# Mutations in a nanobody designed against a Hyphomicrobiales phosphohydrolase

The target is a phosphohydrolase from Hyphomicrobiales.

Target sequence: MTAQTAPIRRIVGPTILLGSGTYFDFENPEAAKLEIEDVAYSLAFQSRFTGQCVSRKTGRRVYYPIAQHCVLMAHQADPEHKLAALMHEVGEATCGDLNSPLKAICPDYKRVEKHCEAAGLRRFGITMTDPAYIKHLDMRMLATERRDLMPWNGEEWAGTAEPFEAEITPWENPHMAAEIFLSMYHALTERSR

Starting nanobody, numbered sequentially along the chain rather than by an antibody scheme: QVQLVESGGGLVQAGGSLRLSCAASGNIPIFTKRGWYRQTPGSQRELVATILMGLSGYAGNTNYVDSVKGRFTISGDNAKNTVYLQMSSLKPEDTAVYYCNLKEIPLFSRESGDYWGQGTQVTVSS

Here is the predicted structure of the unmutated complex.
């Protein structure tokens, strides 16, 4: 017969468990108690380019964390845009990093990701006052990353702009990447302890 | 371009405590890994503790060598550009010259700074 007495917490809908112990529901992302540590560690433990980065200097496969991309974006951004730049990939902290060509042929995923991104930005009190500025910065960073971290031979890619002069060396340490992301987040939000 | 000045060393009896300070001045980078190392004559310099230092008071991720865990605490004060090593339950084997270190964590590829203080002697008598 039925098991006696213990209450069962039911998880309903398309839901995942985050590292903080919080459940995230893709149909109700606004309700999630997303913590900054969930974002930082998720973005730090996911590579960009579907894990296909190659060191231009050594020819070896390298790990390039999304969190590093975000920190570099924030570093390059004007002061009033730094927090938005740091957090612009918040949707990927729960949805994963689906490369852009595949995302373009997966409209349901694209819609869900945009909803989760918007909910995440609201959760952290971030107003995207100039989305075009962030998009252009991201296009510049993509061109820089392509130059330094992909076996690119000069072919044109959609969605790129003039690369930054500075060269990227991937940190390849996801724990360090998470800590640097958190350090920048706290500095930009001016939290005191 | 970055100067580090240690203070707080000295003579203390076993079981006692000391607090080392390392003040940084000059053009201090945005993100740094700060640390304490120690060295006895004839030996290699040994890592004691590290701390990641950022902006705006955030001090994260600490790491300790096993022999000091639970006895030493590294901490930082971004307003003073200073890191501390609180040493307690000191043992004679903790006797060494203690050096502070500051390593830049570069955002982009470039030769990163690695700076050392002059050292401060800690002597633990039995």
């Amino acid at each position: 017969m039925t098991a006696q007495t213990a209450p069962i917490r039911r998880i309903v809908g398309p839901t995942i468990l985050l590292g903080s112990g919080t459940y995230f529901d893709f149909e109700n992302p606004e309700a999630a108690k997303l913590e900054i540590e969930d974002v930082a560690y998720s973005l730090a433990f996911q590579s960009r380019f579907t894990g296909q980065c190659v060191s231009r200097k050594t020819g070896r496969r390298v790990y390039y964390p999304i969190a590093q991309h975000c920190v570099l974006m924030a570093h390059q951004a004007d002061p009033e845009h730094k927090l938005a730049a740091l957090m612009h990939e918040v949707g990927e902290a729960t949805c994963g990093d689906l490369n852009s060509p595949l995302k373009a042929i997966c409209p349901d995923y694209k819609r869900v990701e945009k909803h989760c991104e918007a909910a995440g930005l609201r959760r952290f009190g971030i107003t995207m006052t100039d989305p075009a500025y962030i998009k252009h910065l991201d296009m510049r960073m993509l061109a820089t990353e392509r130059r330094d971290l992909m076996p690119w031979n000069g072919e044109e890619w959609a969605g790129t702009a003039e690369p930054f002069e500075a060269e990227i060396t991937p940190w390849e340490n996801p724990h360090m990447a998470a800590e640097i992301f958190l350090s920048m987040y706290h500095a930009l939000t001016e939290r005191s302890r | 371009q970055v100067q580090l000045v240690e203070s707080g060393g000295g003579l203390v009896q076993a079981g006692g405590s000391l607090r080392l300070s390392c003040a940084a001045s000059g053009n201090i980078p945005i993100f740094t890994k700060r640390g304490w190392y120690r060295q006895t004559p004839g030996s290699q310099r040994e890592l004691v503790a590290t701390i990641l230092m950022g902006l705006s008071g955030y001090a994260g991720n600490t790491n300790y060598v096993d022999s000091v865990k639970g006895r030493f605490t590294i901490s930082g004060d971004n307003a003073k550009n200073t890191v501390y090593l609180q040493m307690s339950s000191l043992k004679p084997e903790d006797t060494a010259v203690y050096y502070c270190n500051l390593k830049e964590i570069p955002l982009f590829s470039r030769e990163s700074g690695d700076y050392w203080g002059q050292g401060t002697q800690v002597t633990v008598s039995s």

Nothing here rests on measurement; all structures and outcomes are predicted.

## Variant 1: p.Phe108Met

The p.Phe108Met mutation raises the predicted affinity, and this variant becomes the current lead. The starting design cannot be placed reliably on the target, whereas Met108, in the binder's CDR3 loop, settles between target Leu72, on a helix, and target loop residues Phe164, Ala166 and Ile168. A flexible, nonpolar chain may fit this hydrophobic site more easily than a rigid ring.

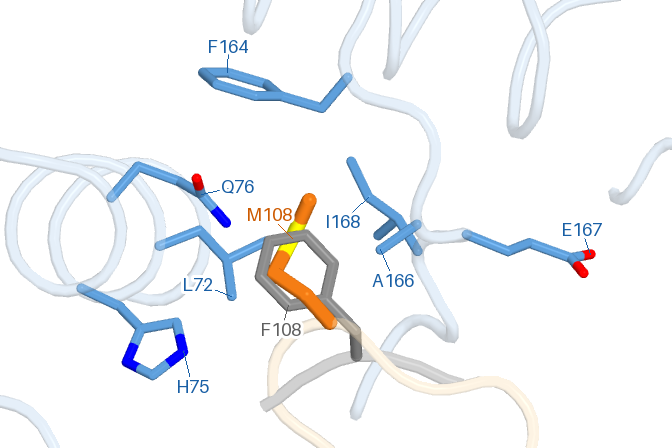
Close-up of p.Phe108Met, with the old side chain in gray, the new one in orange and target residues, including Leu72, Phe164, Ala166 and Ile168, in blue. Throughout, dashed lines are the polar contacts of just the one model drawn; the text goes by what most predictions agree on, which may be fewer bonds.

## Variant 2: p.Leu55Trp

In the p.Leu55Trp variant, predicted recognition of the target is poorer, so leucine stays. Leu55 in CDR2 rests against target Met184 and Ala187, and its backbone hydrogen-bonds to target Ser183. Tryptophan keeps the packing and reaches target Leu188, but the hydrogen bond disappears, which suggests that accommodating the large ring displaces the backbone.

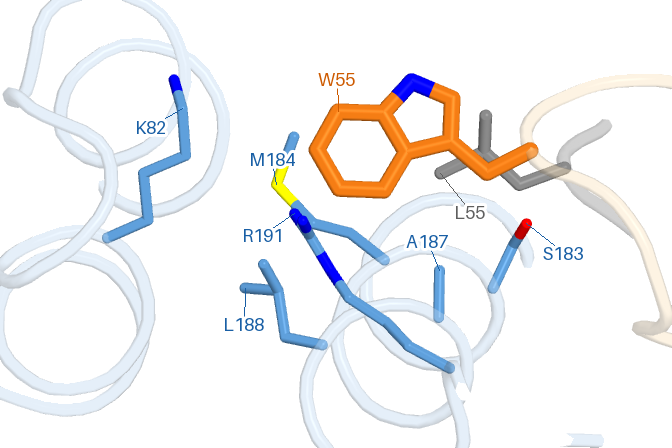
The p.Leu55Trp site beside target Ser183, Met184, Ala187 and Leu188.

## Variant 3: p.Phe31Leu/p.Arg110Gly

The modelled interface for p.Phe31Leu/p.Arg110Gly is far worse than that of the current lead, and neither mutation is kept. Beforehand, Phe31 in CDR1 lies against target Ile180, while Arg110 in CDR3 touches target Glu167 and the like-charged Lys57. Afterwards, no dependable binding mode emerges. Any relief of charge repulsion is apparently outweighed, but the loss cannot be assigned to either mutation alone.

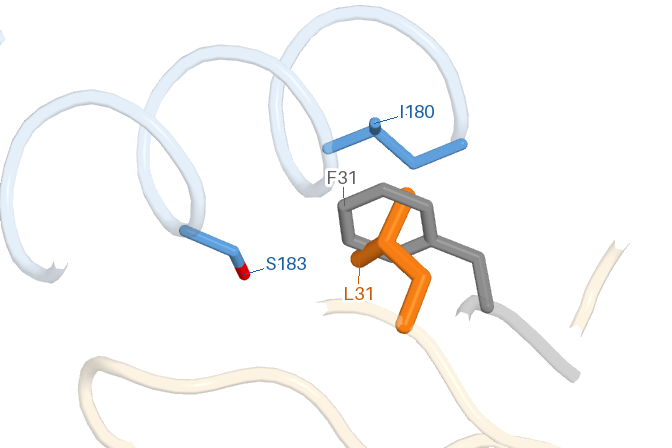
The p.Phe31Leu site with target Ile180 and Ser183.

## Variant 4: p.Leu52Asn/p.Ile105Met

Together, p.Leu52Asn/p.Ile105Met sharply lower the expected affinity and are discarded. In the current lead, Leu52 in CDR2 contacts target Glu179 and Ile180, and Ile105 in CDR3 contacts target Trp171, Met176 and Ile180. The variant's position on the target is uncertain. A polar amide and a longer, unbranched chain could each disturb the packing around target Ile180.

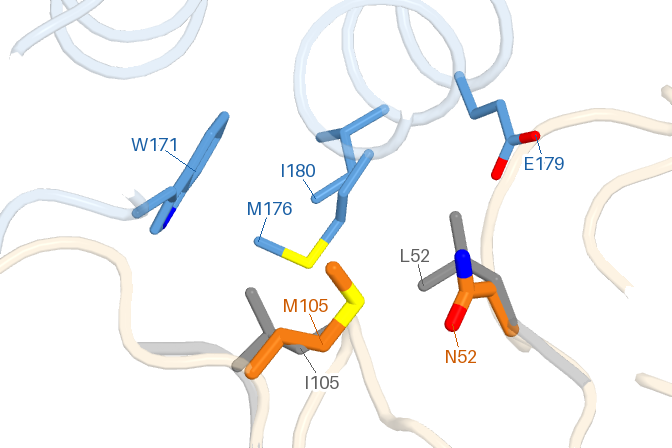
The p.Leu52Asn/p.Ile105Met variant laid onto the earlier design's pose, near target Trp171, Met176, Glu179 and Ile180.

## Variant 5: p.Leu107Tyr

With p.Leu107Tyr, computed recognition is much poorer, and leucine is retained. Leu107 in CDR3 nestles among target Leu72, His75 and Trp171, but the tyrosine variant finds no convincing placement. Its long, hydroxyl-tipped ring is probably too bulky or too polar for this space.

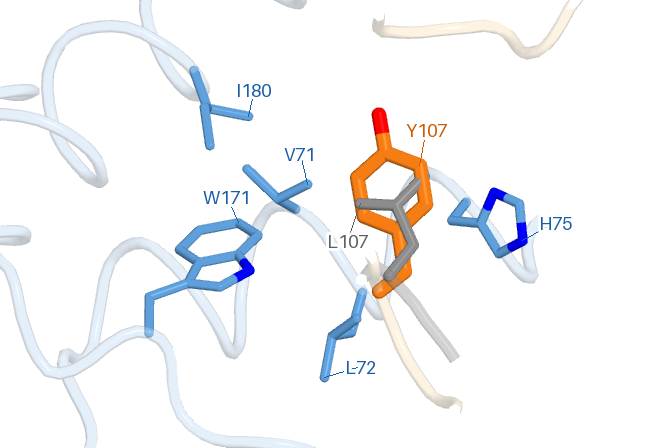
The p.Leu107Tyr site among target Val71, Leu72, His75 and Trp171.

## Variant 6: p.Ser109Gly

For p.Ser109Gly, the predicted interface is better than that of the current lead, and the mutation is carried forward. Serine and glycine at this CDR3 position make the same main-chain hydrogen bond with the backbone of target Glu167. The difference appears next door, where binder Met108 now reaches target Met141. Removing the side chain may let the loop seat its methionine more deeply.

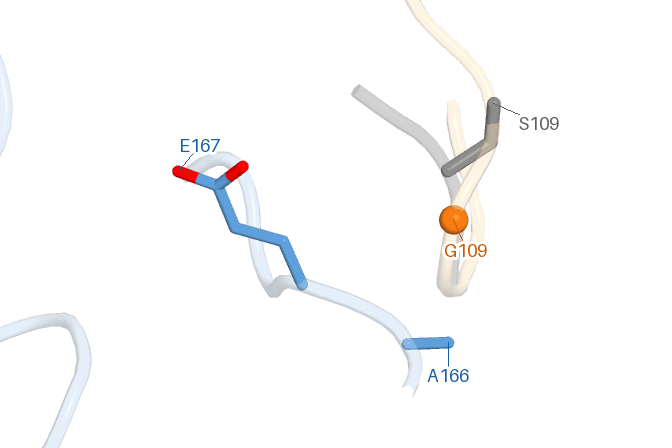
The p.Ser109Gly site alongside target Ala166 and Glu167.

## Variant 7: p.Gly57Tyr

Introducing p.Gly57Tyr leaves the predicted affinity about the same, and the current lead stands. Neither glycine nor tyrosine at this CDR2 position makes a persistent target contact, so the added ring seems to have nothing to contribute.

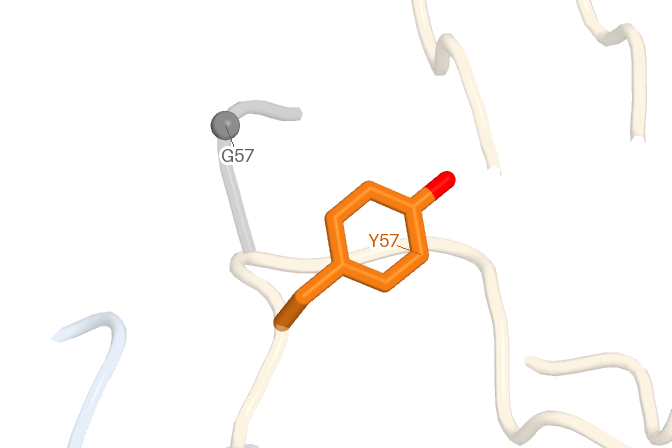
The p.Gly57Tyr site, with the old binder laid onto the new pose and no target residue near enough to draw.

## Variant 8: p.Lys33Ile/p.Arg110Gln

In the p.Lys33Ile/p.Arg110Gln variant, modelled recognition improves, and both mutations join the current lead. Position 33 in CDR1 has no lasting target contact before or after, and Gln110 in CDR3 gives up the arginine's glancing contact with target Thr169. The pair removes two positive charges, but the contacts neither explain the gain nor show which mutation supplies it.

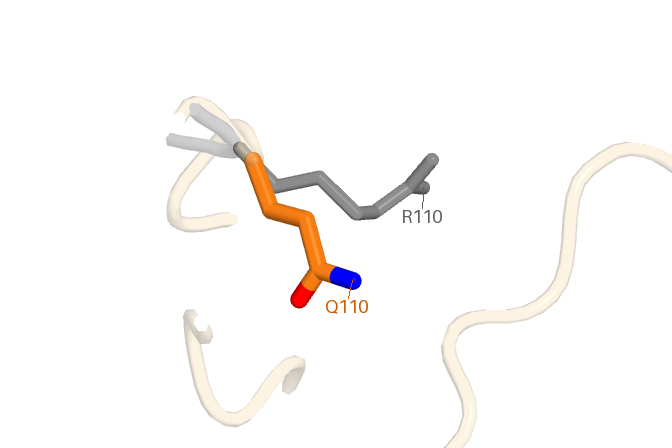
The p.Arg110Gln site, with no target residue close enough to appear.

## Variant 9: p.Leu107Met

The computed interface for p.Leu107Met is roughly equal to that of the current lead, which keeps its leucine. Methionine preserves the contacts with target Leu72 and His75 and adds Val71, while binder Phe31 gains a contact with target Ser183. The site appears to accept either nonaromatic, hydrophobic chain, with no evident benefit from the extra contacts.

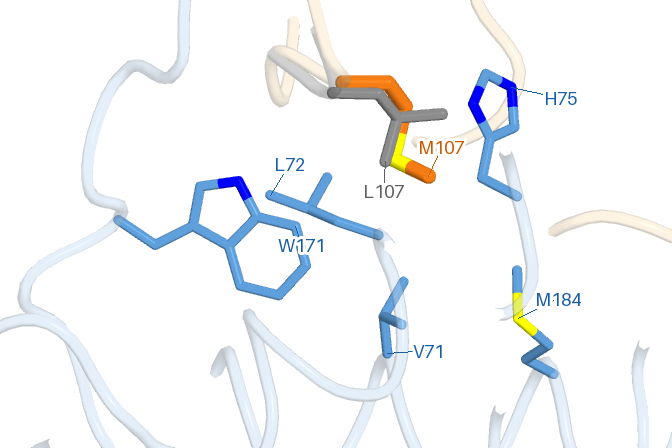
The p.Leu107Met site facing target Val71, Leu72, His75 and Trp171.

## Variant 10: p.Gly109Tyr

The p.Gly109Tyr mutation greatly reduces the predicted affinity and is dropped. The backbone hydrogen bond between binder Gly109 and target Glu167 gives way to a marginal touch, and binder Met108 loses contact with target Gln76. Since serine and glycine both support that bond, the loop probably needs a small residue here to approach the target backbone.

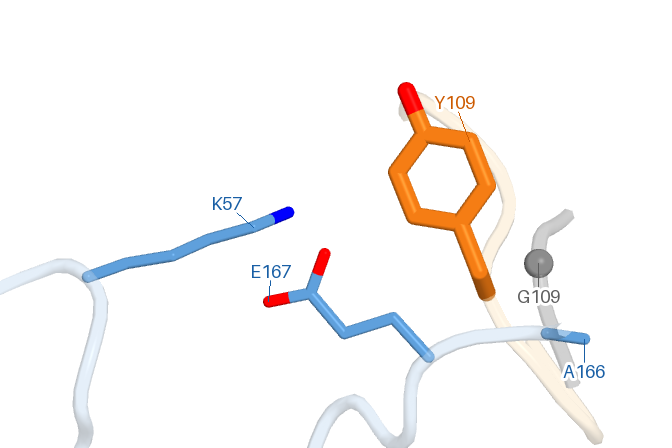
The p.Gly109Tyr site near target Lys57, Ala166 and Glu167.

## Variant 11: p.Leu107Asp

Recognition by the p.Leu107Asp variant is predicted to be far poorer, so leucine remains. Where binder Leu107 sits against target Leu72 and His75, aspartate leaves the complex without a well-defined arrangement. A short, charged side chain would be costly to bury and could hardly replace the nonpolar surface of leucine or methionine.

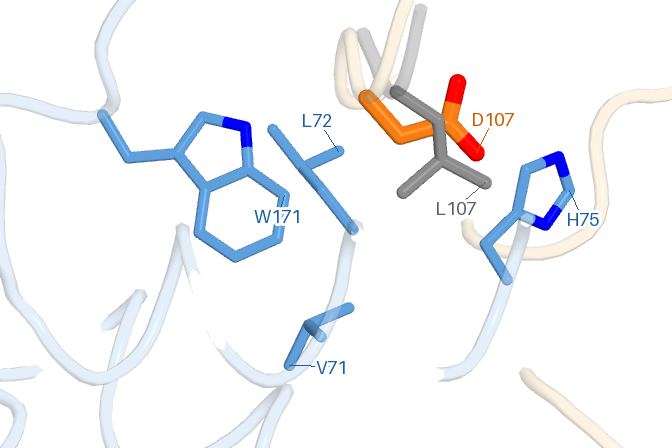
The p.Leu107Asp site with target Val71, Leu72, His75 and Trp171.

## Variant 12: p.Arg34Trp/p.Met108Phe

The interface expected for p.Arg34Trp/p.Met108Phe is much worse than that of the current lead, and the pair is set aside. Position 34 in CDR1 makes no stable target contact with either side chain. Binder Phe108 retains target Leu72, Gln76, Met141 and Ala166, adds His75 and Ile168, and loses Phe164. Meanwhile, binder Leu107 exchanges target Leu72 for Trp171. This rearrangement fits the earlier preference for methionine, although Trp34 may also do harm within the nanobody.

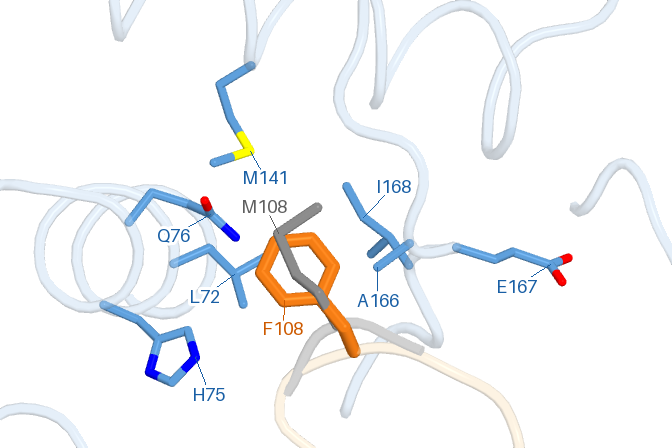
The p.Met108Phe site among target Leu72, His75, Gln76, Met141 and Ile168.

## Variant 13: p.Met108Asn

The p.Met108Asn mutation lowers the computed affinity steeply, and methionine is kept. Binder Met108 spans target Leu72, Gln76, Met141, Phe164 and Ala166, whereas asparagine touches only His75, to which it hydrogen-bonds. Binder Leu107 again shifts from target Leu72 to Trp171. The new polar bond seems a poor exchange for filling a largely hydrophobic pocket.

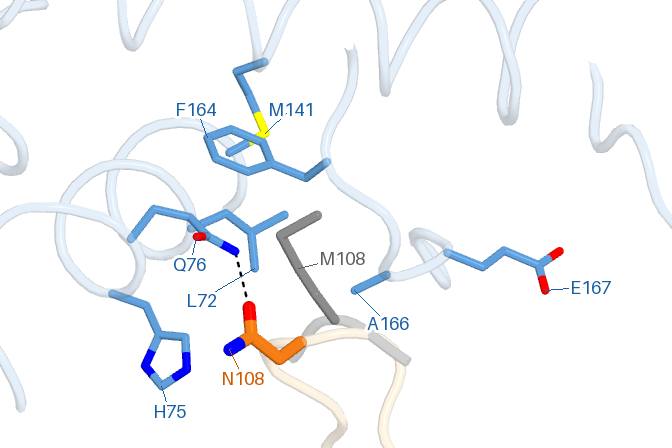
The p.Met108Asn site with target Leu72, His75, Met141 and Phe164.

## Variant 14: p.Pro29Phe/p.Gly54Asn

In the p.Pro29Phe/p.Gly54Asn variant, predicted recognition is better, making it the current lead. Position 29 in CDR1 has no consistent target contact in either form. In CDR2, Gly54 only grazes target Ser183, whereas Asn54 hydrogen-bonds to both its backbone and its side chain. The backbone of binder Tyr58 also bonds to that serine, although Tyr58 loses target Leu182 and binder Leu55 loses target Met184 and Ala187. The new bonds plausibly outweigh the lost packing, but neither mutation is tested alone.

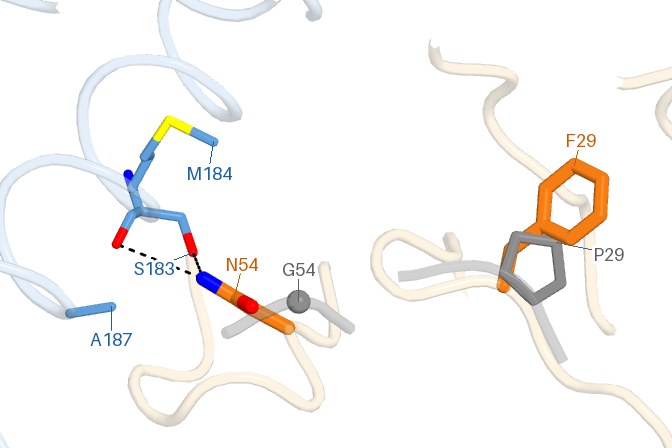
Close-up of p.Pro29Phe/p.Gly54Asn with target Ser183, Met184 and Ala187.

## Variant 15: p.Gly57Tyr

In this background, the modelled interface for p.Gly57Tyr is worse than that of the current lead, so glycine stays. Unlike glycine, the tyrosine reaches target Ala187, but binder Tyr58 loses its backbone hydrogen bond to target Ser183. That bond arose only with the preceding variant, which may explain why a previously neutral mutation now carries a cost.

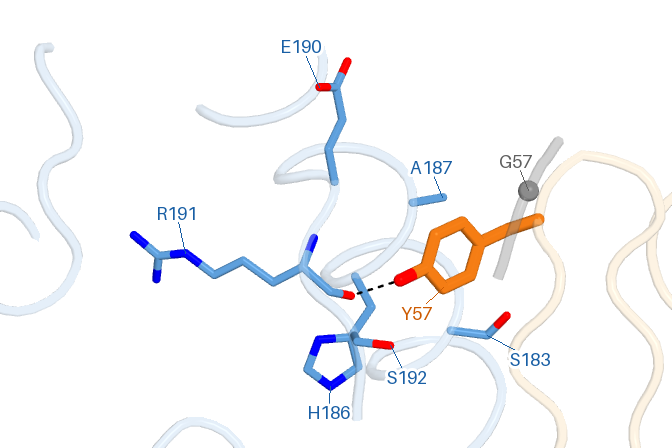
The p.Gly57Tyr site beside target Ser183, His186, Ala187 and Glu190.

## Variant 16: p.Phe31Met

The p.Phe31Met mutation causes a large fall in predicted affinity and is not adopted. Binder Phe31 covers target Ile180 and Met184, while methionine keeps only Ile180. Binder Tyr58 also loses its bond to target Ser183, and binder Ile105 parts from target Met176. The aromatic ring may therefore help to position all three binding loops along this helical surface.

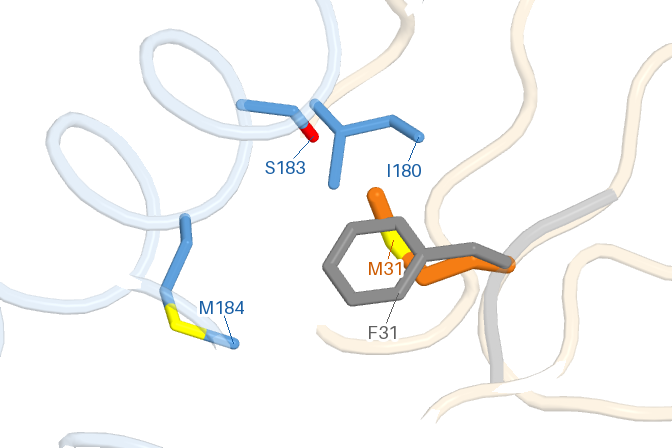
The p.Phe31Met site facing target Ile180, Ser183 and Met184.

## Variant 17: p.Glu111Asp

With p.Glu111Asp, expected recognition is essentially unchanged, and the current lead is retained. Glu111 in CDR3 has no regular partner on the target, and aspartate merely brushes target Lys57. Shortening a peripheral side chain while preserving its charge appears to matter little.

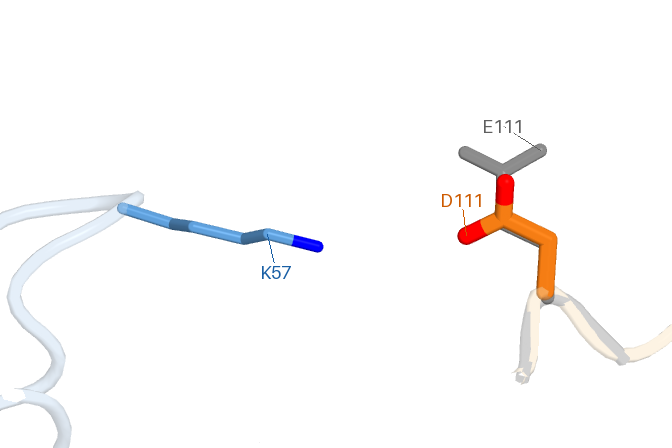
The p.Glu111Asp site and target Lys57.

## Variant 18: p.Phe31Ile/p.Pro106Val

The predicted interface for p.Phe31Ile/p.Pro106Val is far worse than that of the current lead, and both mutations are rejected. Binder Ile31 keeps target Ile180 but loses Met184, as methionine does. In CDR3, Val106 preserves the backbone hydrogen bond to target Trp171 but lacks proline's contact with target Thr169. Losing either the aromatic surface or proline's constraint on the loop could be responsible.

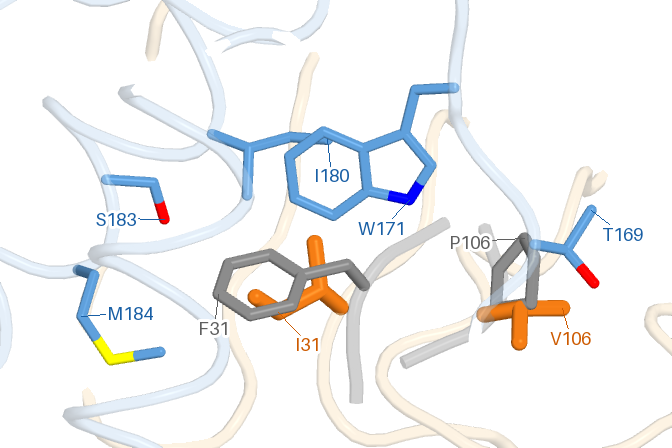
Close-up of p.Phe31Ile/p.Pro106Val with target Thr169, Trp171, Ile180 and Met184.

## The resulting design and the target's preferences

The best design overall is variant 14, which carries p.Pro29Phe/p.Lys33Ile/p.Gly54Asn/p.Phe108Met/p.Ser109Gly/p.Arg110Gln. It is predicted to bind far better than the starting nanobody, through a confidently modelled interface.

Final sequence: QVQLVESGGGLVQAGGSLRLSCAASGNIFIFTIRGWYRQTPGSQRELVATILMNLSGYAGNTNYVDSVKGRFTISGDNAKNTVYLQMSSLKPEDTAVYYCNLKEIPLMGQESGDYWGQGTQVTVSS

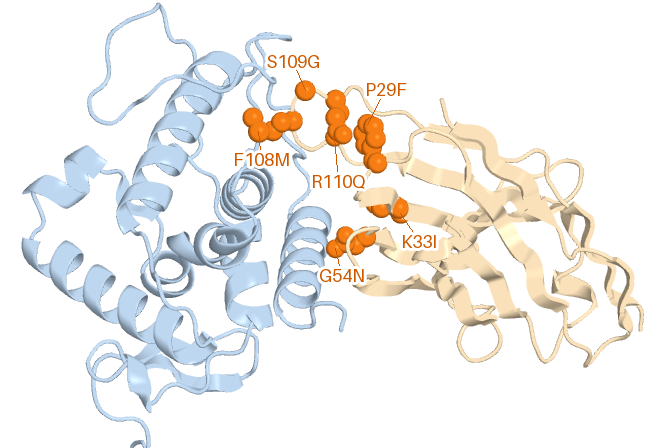
The whole final complex, with the target in pale blue, the binder in pale orange and side chains that differ from the start as orange spheres.

The predictions favor a binder that engages two adjoining surfaces. At the first, CDR3 fits between the target helix bearing Leu72 and His75 and the target loop from Phe164 to Trp171. The preferred binder residues are methionine at 108, leucine or methionine at 107, and glycine at 109, whose backbone pairs with target Glu167. Binder Ile105 and Pro106 hold the region around target Trp171, although each is mutated only as part of a pair.

The second surface is helical and runs from target Met176 to Ala187. Here the predictions favor phenylalanine at binder position 31, over target Ile180 and Met184, and hydrogen bonds to target Ser183 from binder Asn54 and the Tyr58 backbone. In the final model, binder Ile33 also meets target Met176, binder Leu52 lies against target Glu179 and Ile180, and the nanobody's framework Asn61 hydrogen-bonds to that glutamate.

On the binder, the predictions argue against tyrosine or aspartate at 107, phenylalanine or asparagine at 108, loss of the ring at 31, and bulky aromatics at 55, at 109 or, once the bonds to target Ser183 are in place, at 57. They favor well-fitted nonpolar side chains and intact backbone hydrogen bonds over added bulk.